Mutating a minibinder against the replication protein A 14 kDa subunit

The target was the replication protein A 14 kDa subunit from Octopus, possibly a single domain of it.

Target sequence: MSTLKQVISRINGSMMPKFQGRKACLLGIAEGVDSSGLSFQLKTCDNVNVKVYLTEPLNEYVGGLTEVFGEVSSNTSINCHDYVLFTKEQTDSFDMEMYNTAVEMISKYPEKYLVGVRNVK

Starting binder sequence: NNEFERLFSLADRPFFDEAIGLGRIVDDEKEREEIGDFIIRSLELILNNSDEEEVERRIEELAKEYPDISPEIKKLLIRMLKYAVKNRRRR

This is the structural model for those sequences.
């Protein structure tokens, strides 16, 4: 029995303006954790720098390929609900151009594209 | 279907999600069926063959059996499948 389902679209940085206030999945390379540990920079799959805001300070190293699930809060920021870190080996082998091409192609068909995405809670 | 999940570890999940999405955006029922069949047969090649170069070559040959898949989708699927071949040993 399910009471609540949420569909979370995979987006790139260029899509952020139209996703303000909406949940999204944003993939990129994590860089630059601020001194409080409450935010870090993510260079998205289309090379946009996005600030990722956390609700609690980081207790682990964040760098490399990172998947962020959250709510878009501005053209260049996202409020993170959950994130997935990948290994250095995964980061080094990941074909970001291929990923971004798929994101852009799928984005052209929003009414036909429904992804049964795990609910981040 | 459990074999798909074992081939595509959590680490490869972003590509797997996008491959499924590409099959879902297609309106033409025959093209959609061909995409699904191509993906399944390619994953079987990946599962049953340890020689990466041979598997990649056979995936490209297999793609020729699916003329109704649009060229731009087919190119992207082949690239995704080749990525899967390269990364199956890392899980």
């Amino acid at each position: 029995m399910s009471t609540l389902k949420q569909v979370i679209s995979r987006i790139n940085g260029s899509m952020m303006p139209k996703f303000q206030g909406r949940k999204a999945c944003l993939l990129g390379i994590a860089e630059g954790v601020d001194s409080s540990g409450l935010s870090f920079q993510l260079k998205t799959c289309d090379n946009v720098n996005v600030k990722v805001y956390l609700t609690e300070p980081l207790n682990e190293y964040v760098g490399g390929l990172t998947e962020v699930f959250g709510e878009v809060s501005s053209n260049t920021s996202i409020n993170c609900h959950d994130y997935v870190l990948f290994t250095k080996e995964q980061t080094d082998s990941f074909d970001m151009e291929m990923y971004n091409t798929a994101v852009e192609m799928i984005s052209k068909y929003p009414e036909k594209y429904l992804v049964g995405v795990r609910n981040v809670k | 279907n459990n074999e798909f999940e074992r081939l595509f570890s959590l680490a490869d999940r972003p590509f797997f999600d996008e491959a499924i999405g590409l099959g879902r955006i297609v309106d033409d029922e025959k093209e959609r069926e061909e995409i699904g069949d191509f993906i399944i047969r390619s994953l079987e090649l990946i599962l049953n063959n340890s020689d990466e170069e041979e598997v990649e070559r056979r995936i490209e040959e297999l793609a020729k059996e699916y003329p109704d898949i649009s060229p731009e989708i087919k190119k992207l699927l082949i690239r995704m499948l080749k990525y899967a071949v390269k990364n199956r040993r890392r899980r």

All structures and outcomes here are model-based predictions, and none was tested experimentally.

The first design carried I25E, in the binder's second helix, and my read on it was a probable loss in predicted affinity. The mutation replaced a hydrophobic side chain with an acidic one. Neither this design nor the starting binder could be placed reliably on the target, so the comparison was uncertain and no contact could explain it. The starting sequence remained the baseline.

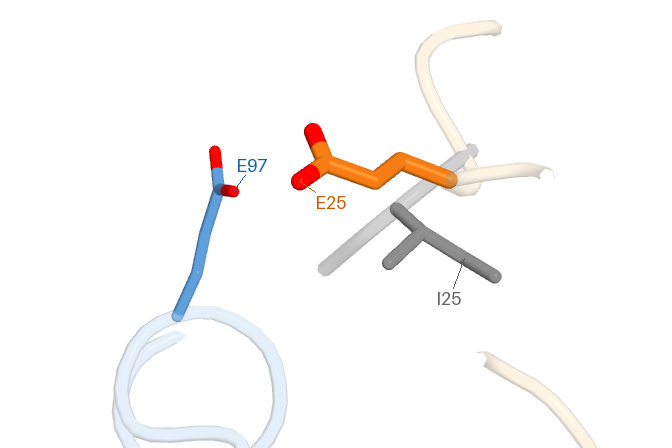
I25E near target E97, with the old binder overlaid on the new pose, the old side chain in gray, the new one in orange and target residues in blue. In every panel, a dashed line is a polar contact in that particular model; only those that persist from model to model count as bonds in the text.

When introduced together, P14H, F15R and N87G impaired predicted binding. They exchanged a proline and an aromatic residue in helix 2 for polar side chains and put a flexible glycine in helix 5. The pose stayed uncertain, leaving no way to assign the loss, and all three were dropped.

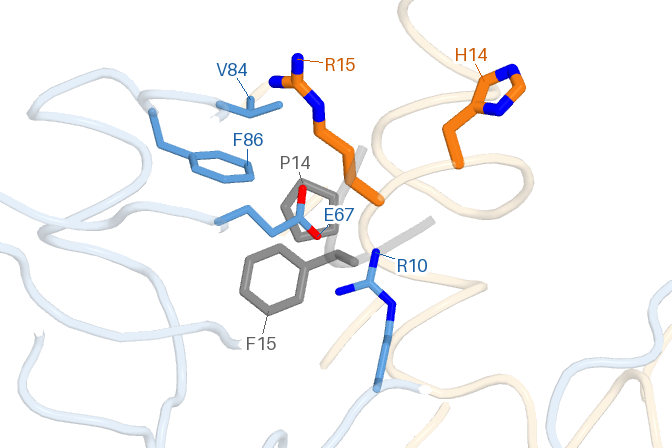
F15R and P14H with target R10, E67, V84 and F86, the old binder overlaid on the new pose.

Next came R13H, F15Y and G21Y, all in helix 2, and predicted binding worsened. This set weakened a positive charge, added a hydroxyl to a ring and put a bulky residue in place of glycine. With no trustworthy pose to interpret, I could not say which mattered. The baseline was unchanged.

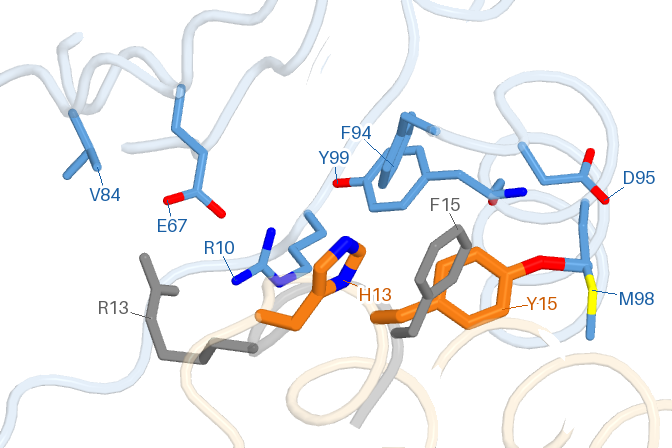
F15Y and R13H with target R10, E67, V84, F94, D95, M98 and Y99.

The sequence containing A11N and R90T was predicted to bind more loosely. The former made a small helix 2 residue larger and polar, and the latter removed a charge from the binder's tail. Again the model gave no dependable contacts, and neither mutation was kept.

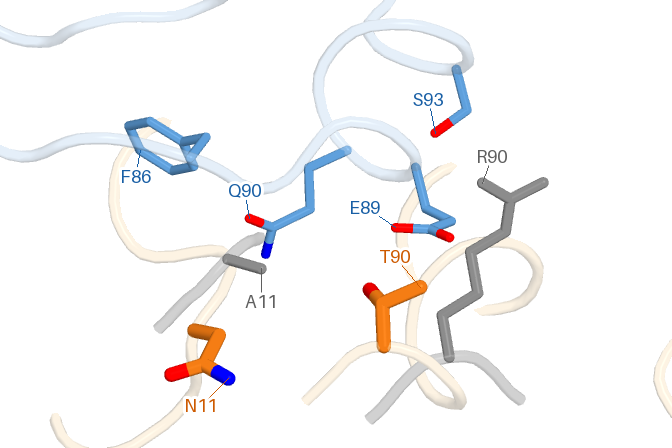
A11N and R90T with target F86, E89, Q90 and S93.

My read on D27Y was a probable drop in predicted affinity. It swapped an acid for an aromatic ring in the loop after helix 2. The binder's position was unresolved with either residue, so the cause stayed open and D27 was retained.

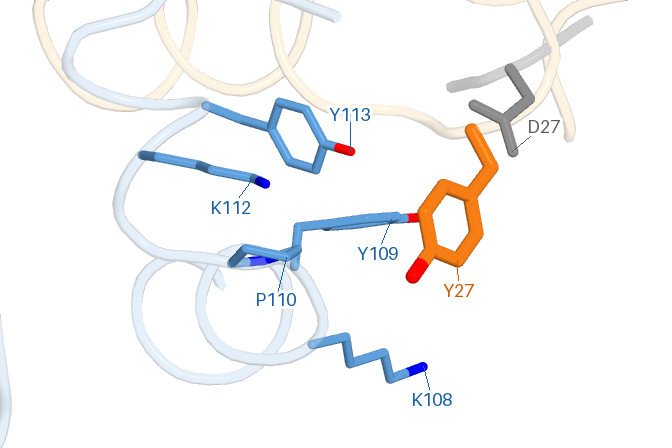
D27Y with target K108, Y109, P110, K112 and Y113.

Introducing E18K, L22M and Y83L impaired modelled binding. In helix 2 a charge was reversed and a leucine became a more flexible methionine, while helix 5 lost an aromatic ring. No convincing complex emerged to explain the result, and the set was discarded.

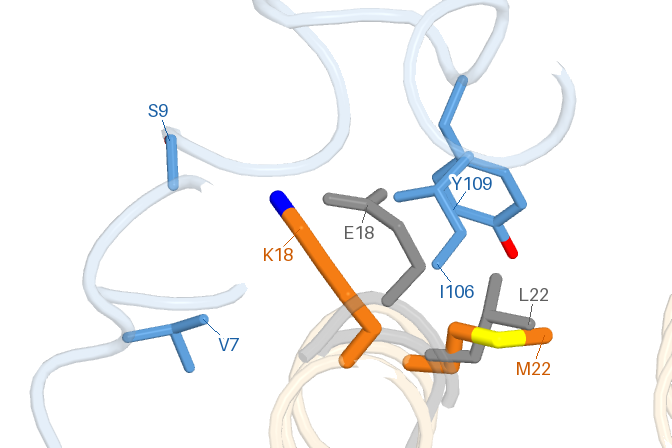
E18K and L22M with target V7, S9, I106 and Y109, the old binder overlaid on the new pose.

With E18A and L76I, predicted binding worsened. Alanine removed the acid at binder position 18, and isoleucine brought a branch closer to the backbone of helix 5. The pose was still unreliable, so the starting sequence stayed as the baseline.

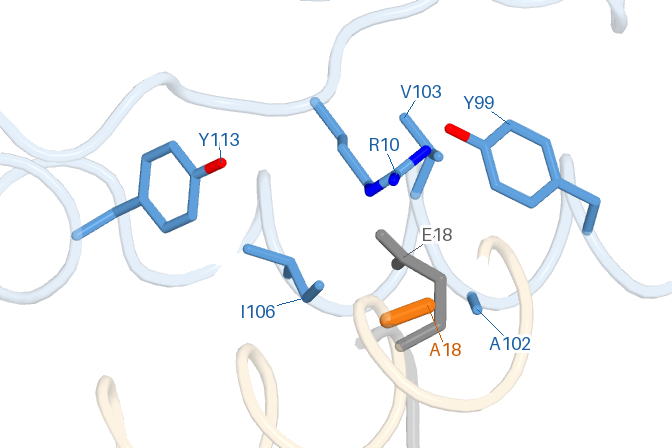
E18A with target R10, Y99, A102, V103, I106 and Y113.

The sequence containing E18Q alone was predicted to bind much more tightly. The binder now settled into a credible pose, with Q18 hydrogen-bonded to the backbone of target Y99 and resting against Y99, A102 and I106 on a target helix. Glutamine is about the size of glutamate, but it is neutral and can donate a hydrogen bond. I inferred that this largely nonpolar site suited an uncharged side chain able to reach the backbone. Lysine would have kept a charge there and alanine would have lacked the reach, although both had been tried only alongside other mutations. E18Q became the baseline.

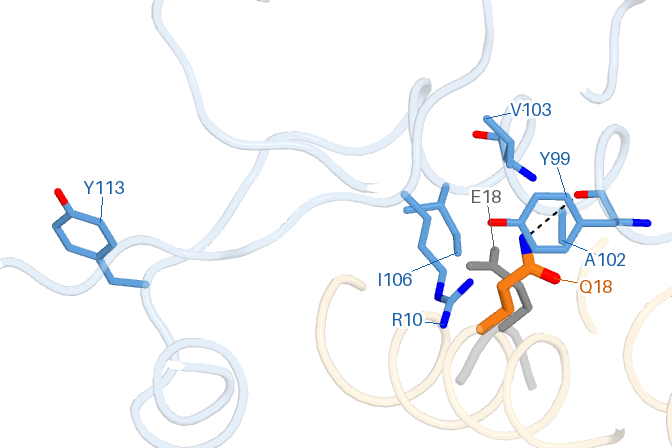
E18Q with target R10, Y99, A102, V103, I106 and Y113.

I read E72K with R79E, both in helix 5, as a probable large loss in predicted affinity. In the baseline, E72 had leaned on target M105, and R79 had formed salt bridges with target D95 and E97 while lying against M98. After the two charge reversals the pose was no longer reliable. An acid facing those two target acids was a plausible cause, though E72K could have contributed. Both were dropped.

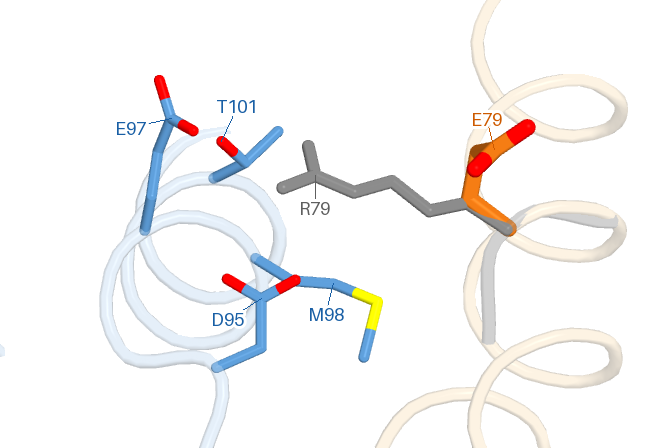
R79E with target D95, E97, M98 and T101, the variant overlaid on the earlier design's pose.

On its own, R79K severely impaired predicted binding. Lysine preserved the positive charge, yet the well-defined pose disappeared here too. Arginine is longer and ends in a broad, flat group with several hydrogen-bond donors, which probably let it engage target D95 and E97 together while covering M98. Charge alone seemed insufficient, and R79 stayed.

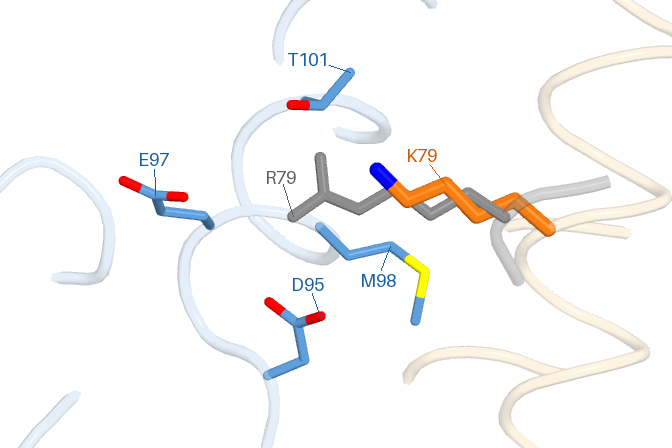
R79K with target D95, E97, M98 and T101.

The next pair was A11Y and F15Q, and predicted binding worsened sharply. On helix 2, A11 had sat against target Q90, and F15 had nestled among target F94, D95, M98 and Y99. The mutant had no dependable pose. Tyrosine may have crowded a spot suited to alanine, or glutamine may have filled the hydrophobic patch poorly. The design could not separate these explanations and was set aside.

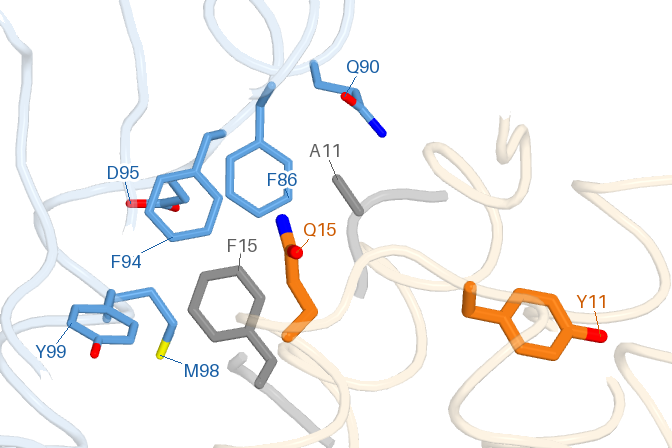
F15Q and A11Y with target F86, Q90, F94, D95, M98 and Y99.

The sequence containing G21D and L76W was predicted to bind more tightly. On helix 5, L76 had touched target A102 and M105. W76 kept both, extended to M98 and T101, and hydrogen-bonded to the M98 backbone. Its large ring and NH donor seemed well matched to this face of the target helix. On helix 2, D21 reached target I106, where glycine had made no lasting contact, while binder P14 lost touch with target F94. Neither mutation was tested alone, so the gain belonged to the pair. Both joined E18Q in the baseline.

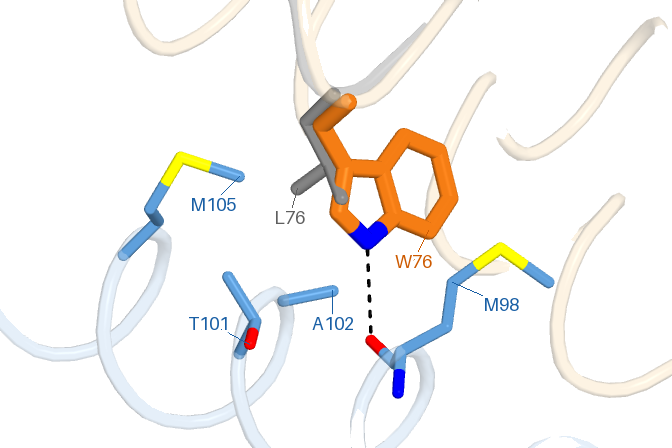
L76W with target M98, T101, A102 and M105.

My read on I25A with Y83W was probably no real difference in predicted affinity. The smaller A25 kept contact with target Y109 but gave up I106. On helix 5, W83 preserved tyrosine's hydrogen bond to the target S93 backbone and its contact with M98, but lost F94 and D95. Elsewhere, binder P14 regained target F94, and binder D21 met target L114 and hydrogen-bonded to the V115 backbone. These gains and losses may have cancelled, and the baseline stood.

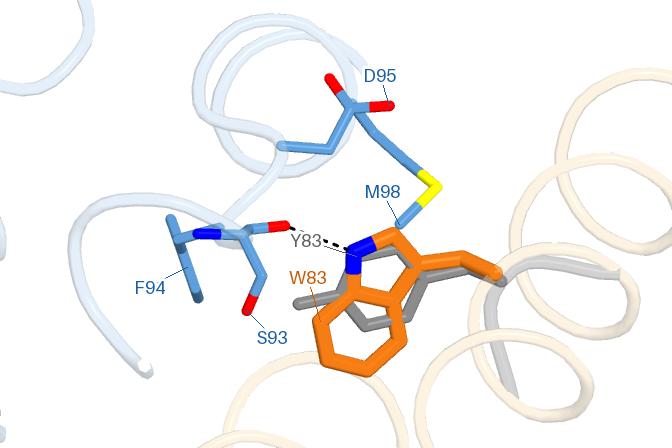
Y83W with target S93, F94, D95 and M98.

When introduced into helix 5, M80I greatly impaired predicted binding. Both methionine and isoleucine touched target M98, so the local contacts did not explain the loss. Farther off, binder A11 parted from target F86 and binder D17 from target R10, while P14 picked up target F94. The stiffer, branched isoleucine may have shifted how the binder's helices sat on the target. M80 was retained.

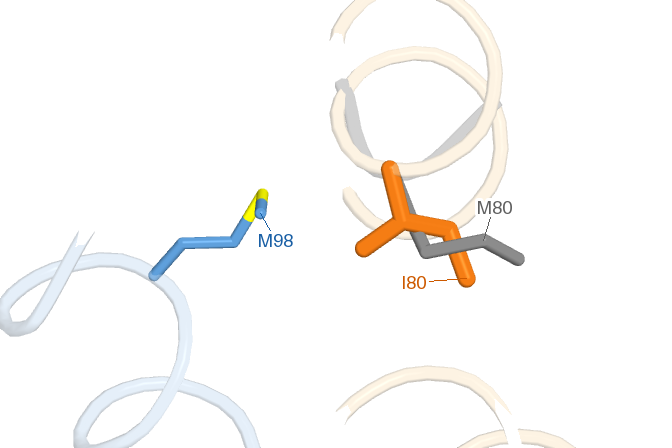
M80I with target M98.

Three helix 2 mutations followed, L10P, R24Y and I25A, and predicted binding improved. R24 had made no persistent contact, whereas Y24 lay against target L114 and used its backbone to hydrogen-bond with target K112. A25 again gave up target I106 and kept Y109, and this time its backbone and that of V26 also bonded to K112. P10 only grazed target F86 and Q90, where leucine had sat firmly against F86. The aromatic ring and the smaller neighbor may have let the end of helix 2 settle against this target loop, but no single mutation could be credited. All three entered the baseline.

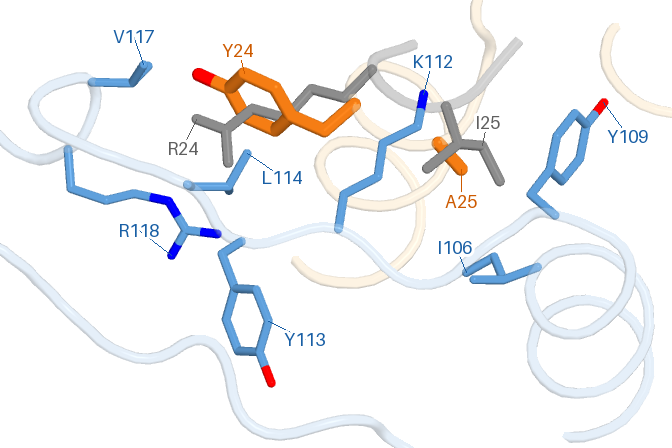
I25A and R24Y with target I106, Y109, K112, Y113, L114, V117 and R118.

The sequence containing F15Y, F16Y and S50P was predicted to bind more loosely. Y15 kept phenylalanine's contacts with target F94, D95, M98 and Y99 and added a hydrogen bond to the D95 backbone. Binder positions 16, in helix 2, and 50, in a loop, stayed off the target before and after. Elsewhere, the V26 bond to target K112 and the M80 contact with target M98 were lost. An indirect change in the binder's shape was possible, and the set was dropped.

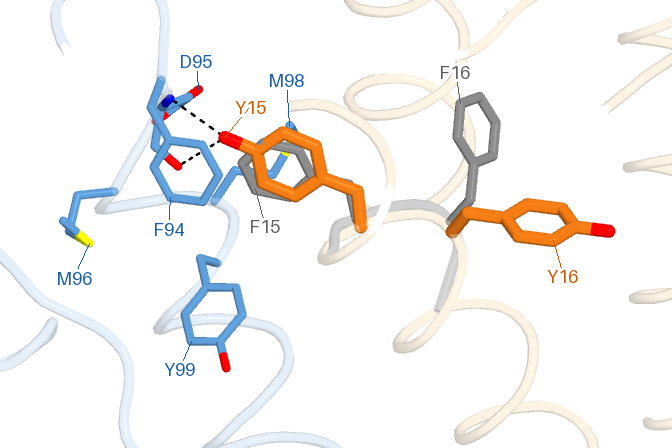
F15Y and F16Y with target F94, D95, M96, M98 and Y99.

I read F15Y with M80F as a probable loss in predicted affinity. Y15 made the same contacts and extra hydrogen bond, but F80 only brushed target M98, which methionine had pressed against. Binder Y83 also lost target D95, and V26 lost its bond to K112. Taken with M80I, this suggested that position 80 suited a flexible, unbranched side chain. The baseline did not change.

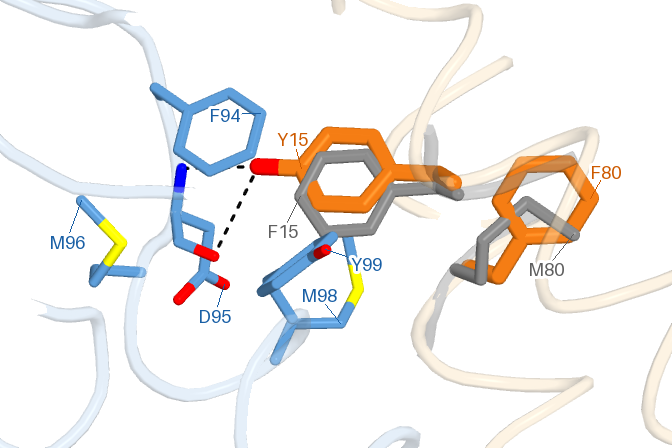
F15Y and M80F with target F94, D95, M96, M98 and Y99.

Introduced alone, F15Y had little effect on predicted binding. The ring stayed in its patch and again bonded to the target D95 backbone. The A25 and V26 backbone bonds to target K112 disappeared, but so did a potentially repulsive approach between binder R32 and K112. The added hydrogen bond thus brought no net gain, and F15 was kept. This result also suggested that the two preceding losses depended on the accompanying mutations.

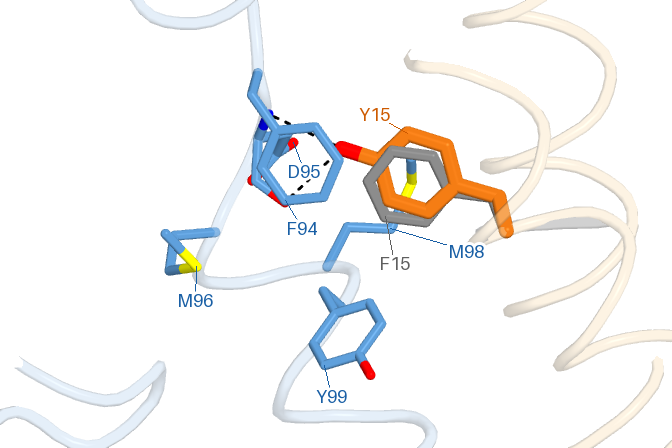
F15Y with target F94, D95, M96, M98 and Y99.

With F15Y, N48D and D68S together, predicted binding held. Y15 repeated its packing and its bond to the target D95 backbone. Binder position 48 in helix 3 and position 68 in a loop made no stable contact with the target in either form, consistent with the lack of change. None of the three was adopted.

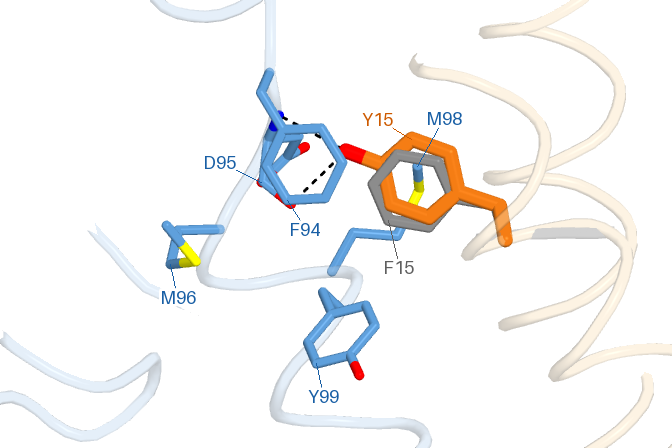
F15Y, from the design that also carried N48D and D68S, with target F94, D95, M96, M98 and Y99.

The best design overall carried L10P, E18Q, G21D, R24Y, I25A and L76W. It was predicted to bind far better than the starting binder, with a confidently modelled interface.

Final binder sequence: NNEFERLFSPADRPFFDQAIDLGYAVDDEKEREEIGDFIIRSLELILNNSDEEEVERRIEELAKEYPDISPEIKKWLIRMLKYAVKNRRRR

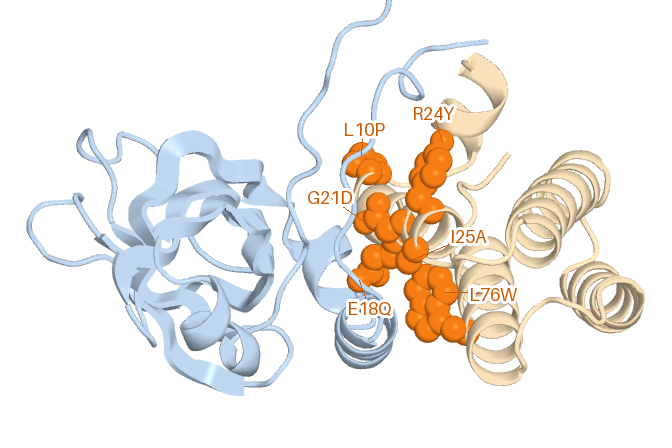
The whole final complex, with the target in pale blue, the binder in pale orange and side chains that differ from the start as orange spheres.

The predictions favored a binder whose helices 2 and 5 covered the largely nonpolar target surface formed by F94, M98, Y99, A102, M105 and I106. The best-supported choices were a neutral glutamine at binder position 18 to bond with the target Y99 backbone, arginine at 79 to pair with target D95 and E97, and methionine at 80 against target M98. Position 15 accepted phenylalanine or tyrosine. Tryptophan at 76, gained together with D21, spanned the target helix from M98 to M105, while binder L22 covered M105 and I106 and binder Y83 bonded to the target S93 backbone.

At the edges, the favored design had a small A11 against target F86 and Q90, and P14 against target L27 and Y99. Its Y24, A25 and V26 lay along target Y109 and L114 and offered their backbones to K112. Salt bridges joined binder R13 to target E67, D17 to R10, D27 to K112 and E72 to K108, though their individual worth was not established.

The predictions argued against a charge at binder position 18, against even a conservative lysine at 79, and against a branched side chain at 80. With less certainty, because other mutations came along, they also disfavored an aromatic ring at 80, a bulky residue at 11 and the loss of the ring at 15.